The target is an acyl carrier protein from an unclassified Solwaraspora.

Target sequence: MRADDHDQPAATDGARYRQTLQALQRVLARILVDAGEPDPGPIPPERRITDVAANSVQLLQVHAGLEEELGIEIAAAALFEHDSLADLARHLCPTG

Starting nanobody, numbered sequentially along the chain: EVQLVESGGGLVQAGGSLRLSCVASGITLRDHILAWYRQPPGNERDWVATIFGEKPYYADSVKGRFTVSRDNAKNTLYLQMNSLEPEDTATYYCWDMLKKIWGQGTLVTVSS

Here is the predicted structure of the unmutated complex.
Amino acid sequence: MRADDHDQPAATDGARYRQTLQALQRVLARILVDAGEPDPGPIPPERRITDVAANSVQLLQVHAGLEEELGIEIAAAALFEHDSLADLARHLCPTG
Amino acid sequence: EVQLVESGGGLVQAGGSLRLSCVASGITLRDHILAWYRQPPGNERDWVATIFGEKPYYADSVKGRFTVSRDNAKNTLYLQMNSLEPEDTATYYCWDMLKKIWGQGTLVTVSS
Repeated sequence: MRADDHDQPAATDGARYRQTLQALQRVLARILVDAGEPDPGPIPPERRITDVAANSVQLLQVHAGLEEELGIEIAAAALFEHDSLADLARHLCPTG
Repeated sequence: EVQLVESGGGLVQAGGSLRLSCVASGITLRDHILAWYRQPPGNERDWVATIFGEKPYYADSVKGRFTVSRDNAKNTLYLQMNSLEPEDTATYYCWDMLKKIWGQGTLVTVSS
């Protein structure tokens, strides 16, 4: 046996990942609509979160909305540390 | 000054096709996220399609019938609409998600 511990890349669980991604998409869409923008439809998963939520107030709203929708605590830094919606959804999906 | 100008709308029979164009000025479309919306008479403006990079996204109601594309050399967004139905009657708008601007709209009327 090689080392007792080895790192494995996170695997994406289709159902849980999709649920988490859809929650993020809903939260972001709601924030845009509340700010006077048109309903964007499904926000592309590869979009950067900071490109959608363009200021600190909107990012705080994303954070709060996501915690509410998912019922979990999320470190605020996670919204800055991940490049895209997909990356954040993968990070928040515990099966990975 | 950033400007989006739609064209290509008109009257067409059900089952027909139209191609809409949205010409941009003041920006280079390559790096932008562009979308088509439509506003049916007496209704709210609804999302139709988005293109991000080279990946298209569609509302369920148009999937398989409409194709969104972009010609970066012409700085133009297109919407190819096939198998048109009377329910597709609307004013069609293009929207730049980064600049937060609308075009003026182009009317599409589909007769039965």

All structures and binding effects described here were predicted by a model, and none was measured in a laboratory.

The first variant was F52L/K100E. The binder's Phe52, in CDR2, lay against the target's Pro44, Glu46 and Arg47, while its Lys100, in CDR3, formed a salt bridge with Glu37. Computed binding went down sharply, and no reliable pose emerged. Losing the ring or putting a negative charge beside Glu37 could each have been responsible.

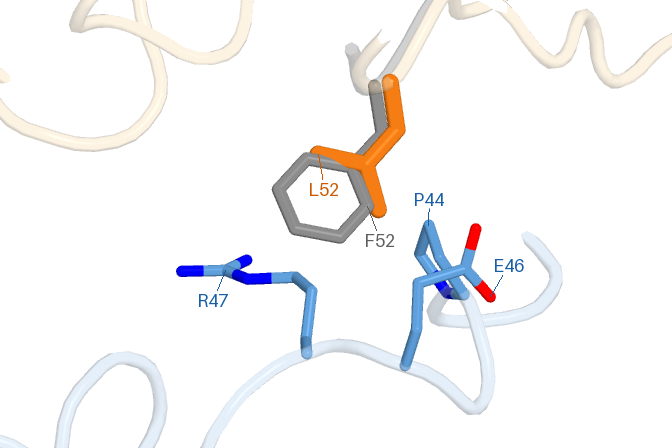
F52L near Pro44, Glu46 and Arg47, with the variant laid onto the earlier pose (old side chain gray, new one orange, target residues blue). In every panel, a dashed line is a polar contact in that particular model; some don't hold up in repeat predictions, and the text doesn't count them.

L98N replaced a CDR3 leucine that only grazed the target's Arg47. Predicted affinity increased, and this variant became the incumbent. Asn98 made no stable contact with the target, so the contacts do not explain the gain.

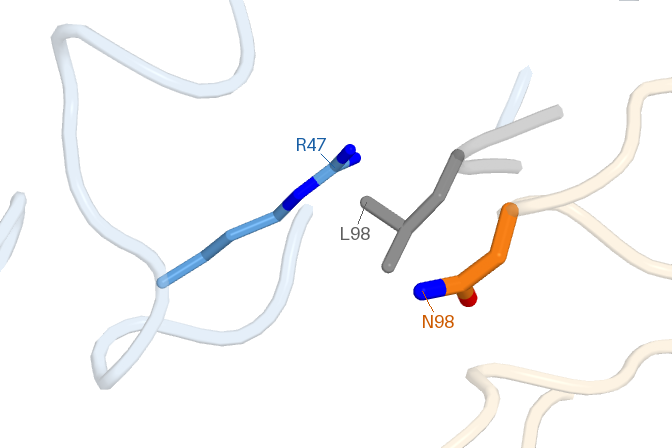
L98N, shown with the target's Arg47.

Y57F removed the hydroxyl from a CDR2 tyrosine that rested on the target's Pro44 and Pro45 and hydrogen-bonded to Glu46. It scored far below the incumbent, with no dependable placement of the binder. Since the ring remained, the missing hydrogen bond was the likely cause.

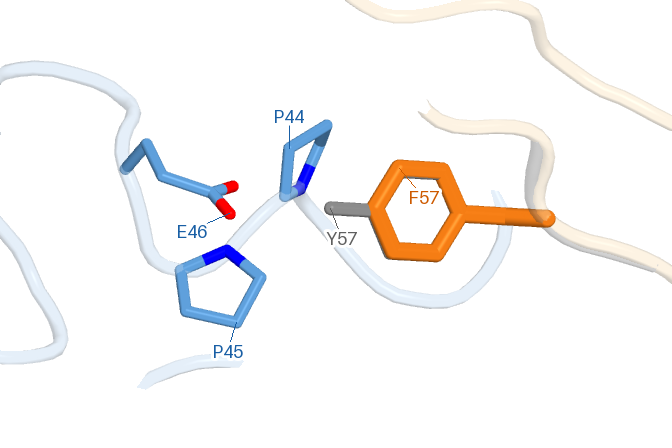
Y57F, overlaid on the earlier pose, beside the target's Pro44, Pro45 and Glu46.

T50S took a methyl group from CDR2's Thr50, which just brushed the target's Pro40. Predicted affinity decreased steeply, and the model could not settle on a pose. So faint a contact hardly accounts for that; the branched side chain may have helped hold neighboring binder residues in place.

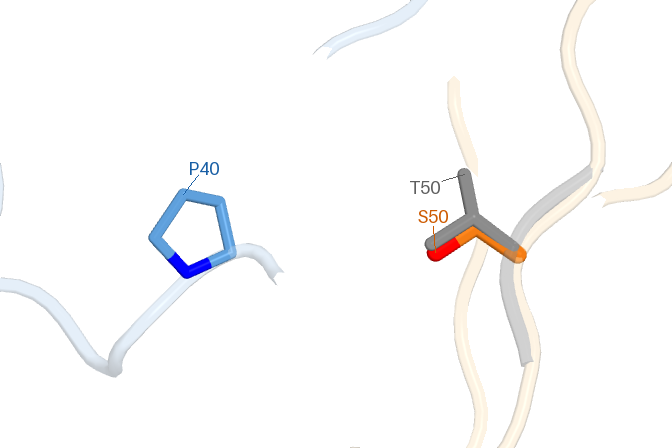
T50S, superimposed on the earlier pose, with the target's Pro40.

G53L/K55N changed CDR2 at Gly53, which had no lasting target contact, and Lys55, which lay against the target's Glu46 in a salt bridge. The pair was superior by the score and was carried forward. Leu53 now leaned on Glu46, and Asn55 hydrogen-bonded to it. A neutral partner apparently could serve that glutamate, though neither substitution could be credited alone.

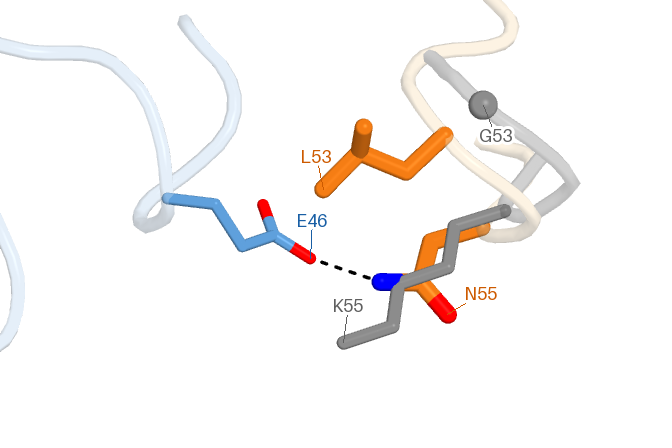
G53L/K55N around the target's Glu46.

I33V shortened a CDR1 side chain that sat against the target's Arg47. Computed binding went up, making this the new incumbent. Val33 still met Arg47, while the binder's Thr50 gained contact with Pro44 and Asn55 packed against Glu46 in place of Leu53. The smaller residue may have let CDR2 settle more favorably.

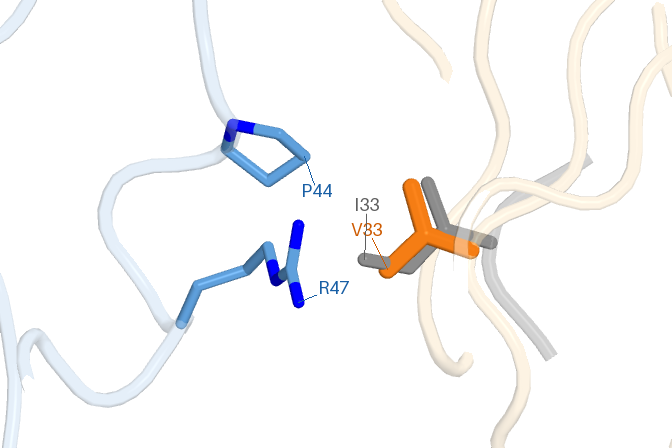
I33V with the target's Pro44 and Arg47.

T50A stripped the hydroxyl and methyl from Thr50, now resting on the target's Pro44. The variant was markedly inferior by the score. Ala50 had no consistent target contact, and Asn55 no longer packed against Glu46, suggesting that threonine supported the surrounding fit.

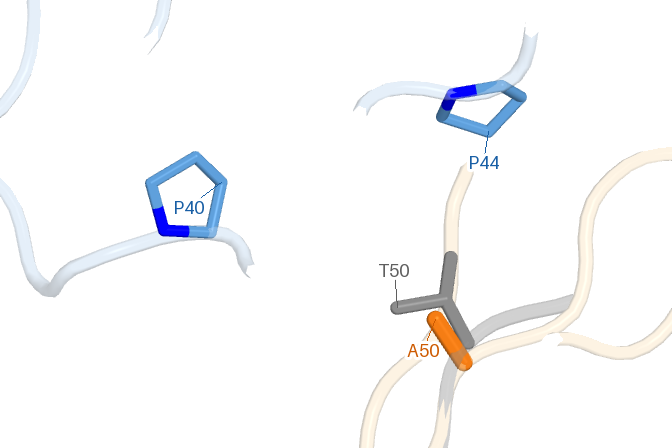
T50A near the target's Pro40 and Pro44.

F52H/M97D altered the ring lying across the target's Pro44, Glu46 and Arg47, along with a CDR3 methionine touching Pro40. It scored about level with the incumbent and was not kept. His52 retained the ring's contacts and added a hydrogen bond to Glu46. Asp97 formed a salt bridge with Arg47 but sat near the like-charged Glu37, and Thr50 lost contact with Pro44. Gains and losses may have canceled.

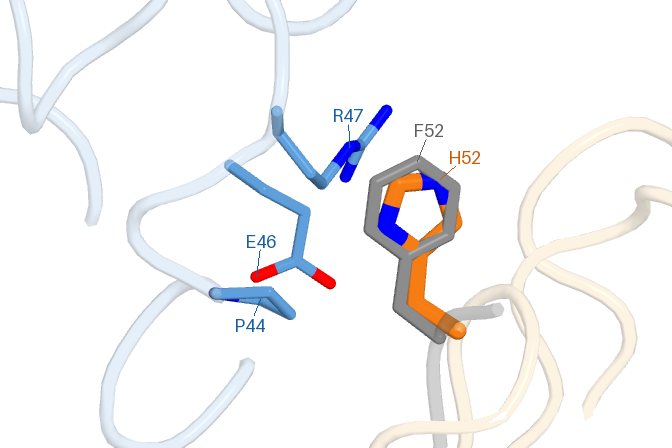
F52H against the target's Pro44, Glu46 and Arg47.

Y57F was tried again on the updated incumbent, where Tyr57 still covered the target's Pro44 and Pro45 and bonded to Glu46. Computed binding went down a long way. The binder shifted, leaving Phe57 on the target's Ala76 and Phe80, and the packing of Thr50 and Asn55 was lost. The hydroxyl seemed to help anchor the binder on the proline-rich loop.

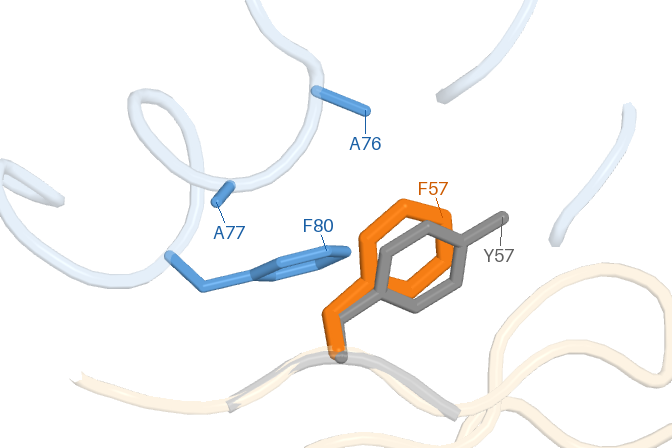
Y57F with the target's Ala76, Ala77 and Phe80, the old binder laid onto the new pose.

T50S/F52P replaced Thr50, on the target's Pro44, and Phe52, on Pro44, Glu46 and Arg47. Predicted affinity decreased greatly, with no credible pose. Serine had already fared poorly alone, so the effect of proline, which lacks an aromatic face and restricts the backbone, could not be separated out.

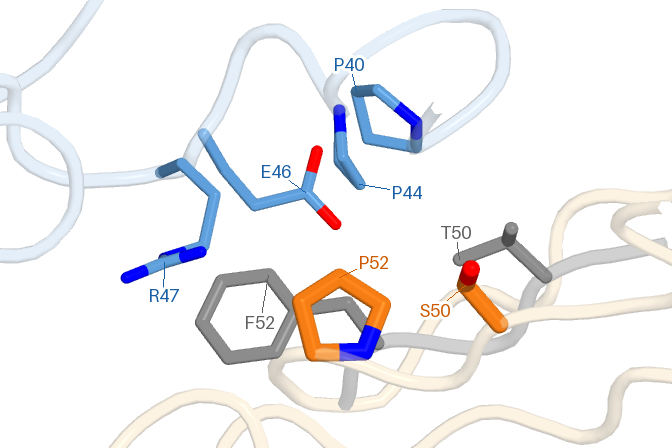
T50S/F52P beside the target's Pro40, Pro44, Glu46 and Arg47.

T50W put the largest side chain where threonine met the target's Pro44. It scored well below the incumbent, and the binding arrangement was left uncertain. The indole was probably too bulky for a site that seemed to fit threonine closely.

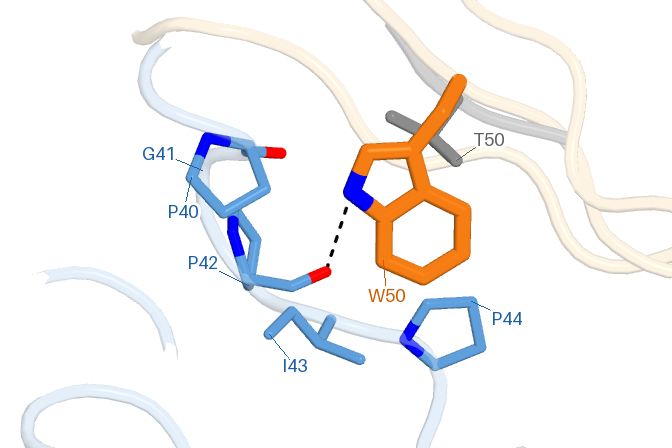
T50W alongside the target's Pro40, Gly41, Pro42, Ile43 and Pro44.

W95K exchanged a CDR3 tryptophan lying on the target's Pro38 for lysine. It was expected to hurt binding badly, and the model found no convincing pose. Proline stacks well on aromatic faces, and a flexible, charged chain presumably could not stand in, even with Glu37 nearby.

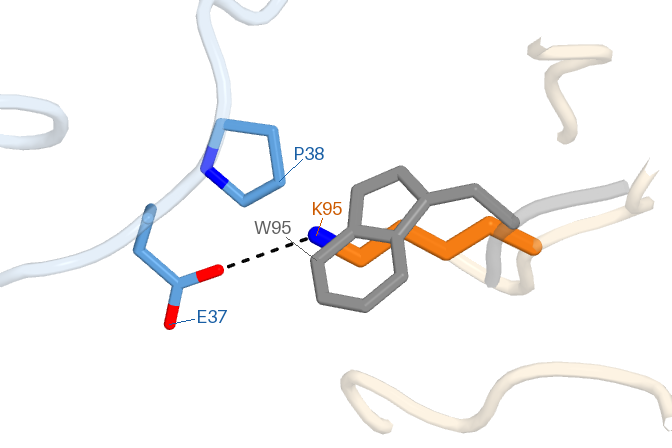
W95K near the target's Glu37 and Pro38.

W95G removed that same side chain from the target's Pro38 altogether. Computed binding again went down heavily, without a trustworthy pose. Because glycine added neither charge nor bulk, both results pointed to the loss of the indole itself.

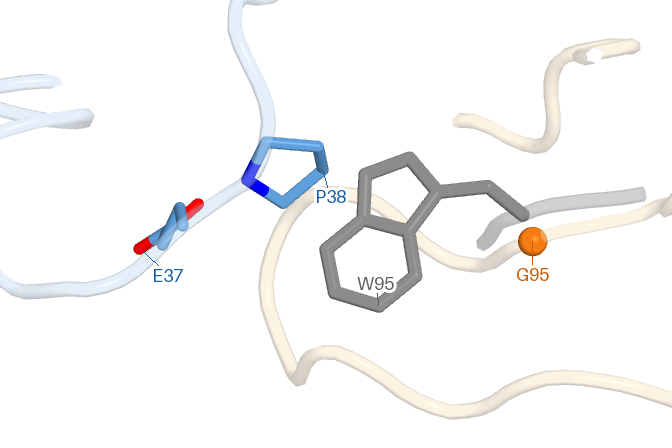
W95G, placed onto the earlier pose, with the target's Glu37 and Pro38.

T50Y swapped the threonine on the target's Pro44 for a ring bearing a hydroxyl. It was far inferior by the score. Tyr50 reached Pro44 and hydrogen-bonded to the backbone of Pro42, but Val33 came off Arg47 and Asn55 stopped packing against Glu46. The extra bulk likely cost its neighbors more than the new bond was worth.

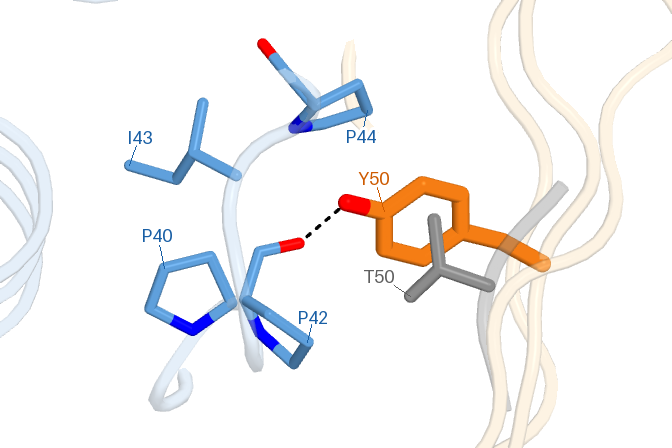
T50Y with the target's Pro40, Pro42, Ile43 and Pro44.

F52E introduced an acid where phenylalanine spanned the target's Pro44, Glu46 and Arg47. Predicted affinity decreased substantially. Glu52 touched Pro44 and Glu46 but not Arg47, which the binder's Met97 picked up. Thr50 left Pro44, and Asn55 lost its hold on Glu46. Repulsion from Glu46 plausibly compounded the loss of the ring.

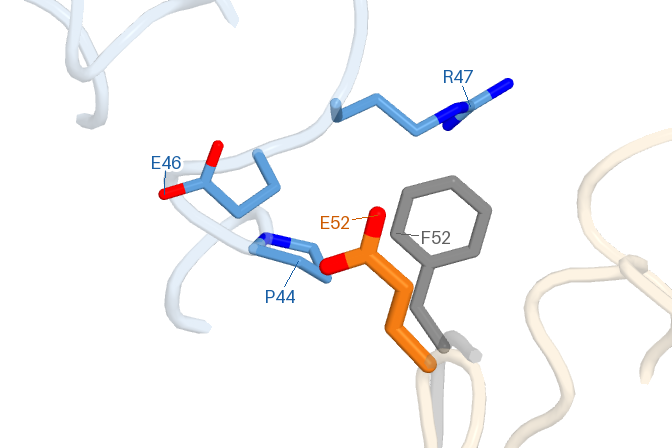
F52E next to the target's Pro44, Glu46 and Arg47.

V33T gave the valine against the target's Arg47 a hydroxyl in place of a methyl. Computed binding was essentially unchanged, so valine stayed. Thr33 kept that contact, added a hydrogen bond to Arg47 and reached Pro44. The bond may only have repaid the cost of taking the hydroxyl out of water.

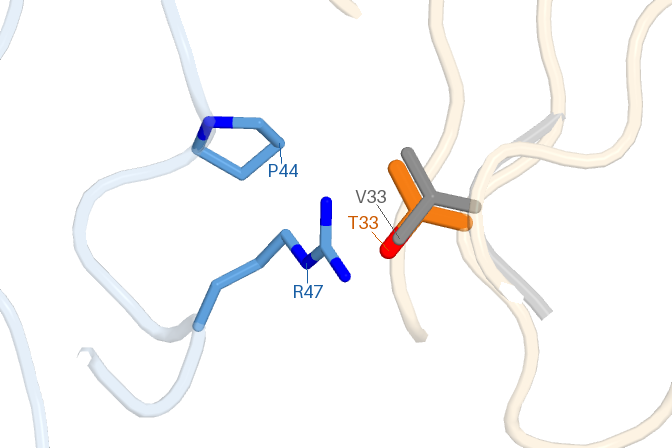
V33T beside the target's Pro44 and Arg47.

F52L, this time alone, replaced the ring over the target's Pro44, Glu46 and Arg47. It scored far below the incumbent. Leu52 touched the same residues, but the pose moved and Asn55 no longer packed against Glu46. A flat aromatic face, rather than hydrophobicity alone, appeared to matter here.

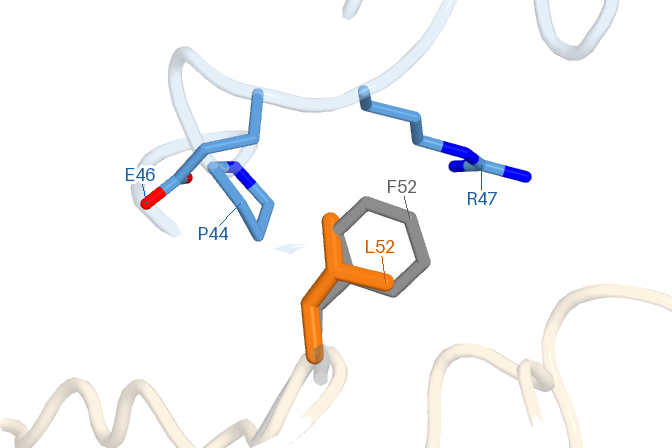
F52L with the target's Pro44, Glu46 and Arg47.

The best design overall carried I33V/G53L/K55N/L98N. It scored far above the starting nanobody, although its predicted interface was only moderately confident.

Final sequence: EVQLVESGGGLVQAGGSLRLSCVASGITLRDHVLAWYRQPPGNERDWVATIFLENPYYADSVKGRFTVSRDNAKNTLYLQMNSLEPEDTATYYCWDMNKKIWGQGTLVTVSS

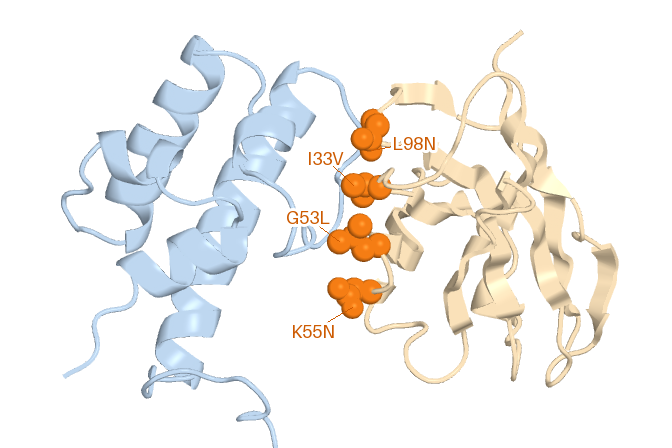
The final complex, with the target pale blue, the binder pale orange and the side chains changed from the start as orange spheres.

The predictions favored a binder that lines the target's proline-rich loop, from Glu37 to Arg47, with aromatic rings. Binder Trp95 belonged on Pro38, Phe52 across Pro44, Glu46 and Arg47, and Tyr57 on Pro44 and Pro45, with its hydroxyl available to Glu46. Histidine at 52 held level, but was tested only alongside M97D. Framework residues Tyr37, Trp47 and Trp102 covered Pro38 through Pro42 and were never varied. Met97 on Pro40 and the Lys100 salt bridge to Glu37 were not tested in isolation.

Among the smaller side chains, the predictions favored threonine at binder position 50, valine or threonine at 33, asparagine at 98, and Leu53 together with Asn55 by the target's Glu46. They argued against shrinking or enlarging Thr50, putting nonaromatic residues at 52 or 95, and removing the Tyr57 hydroxyl. An added hydrogen bond or salt bridge was not, by itself, a sign of better predicted binding.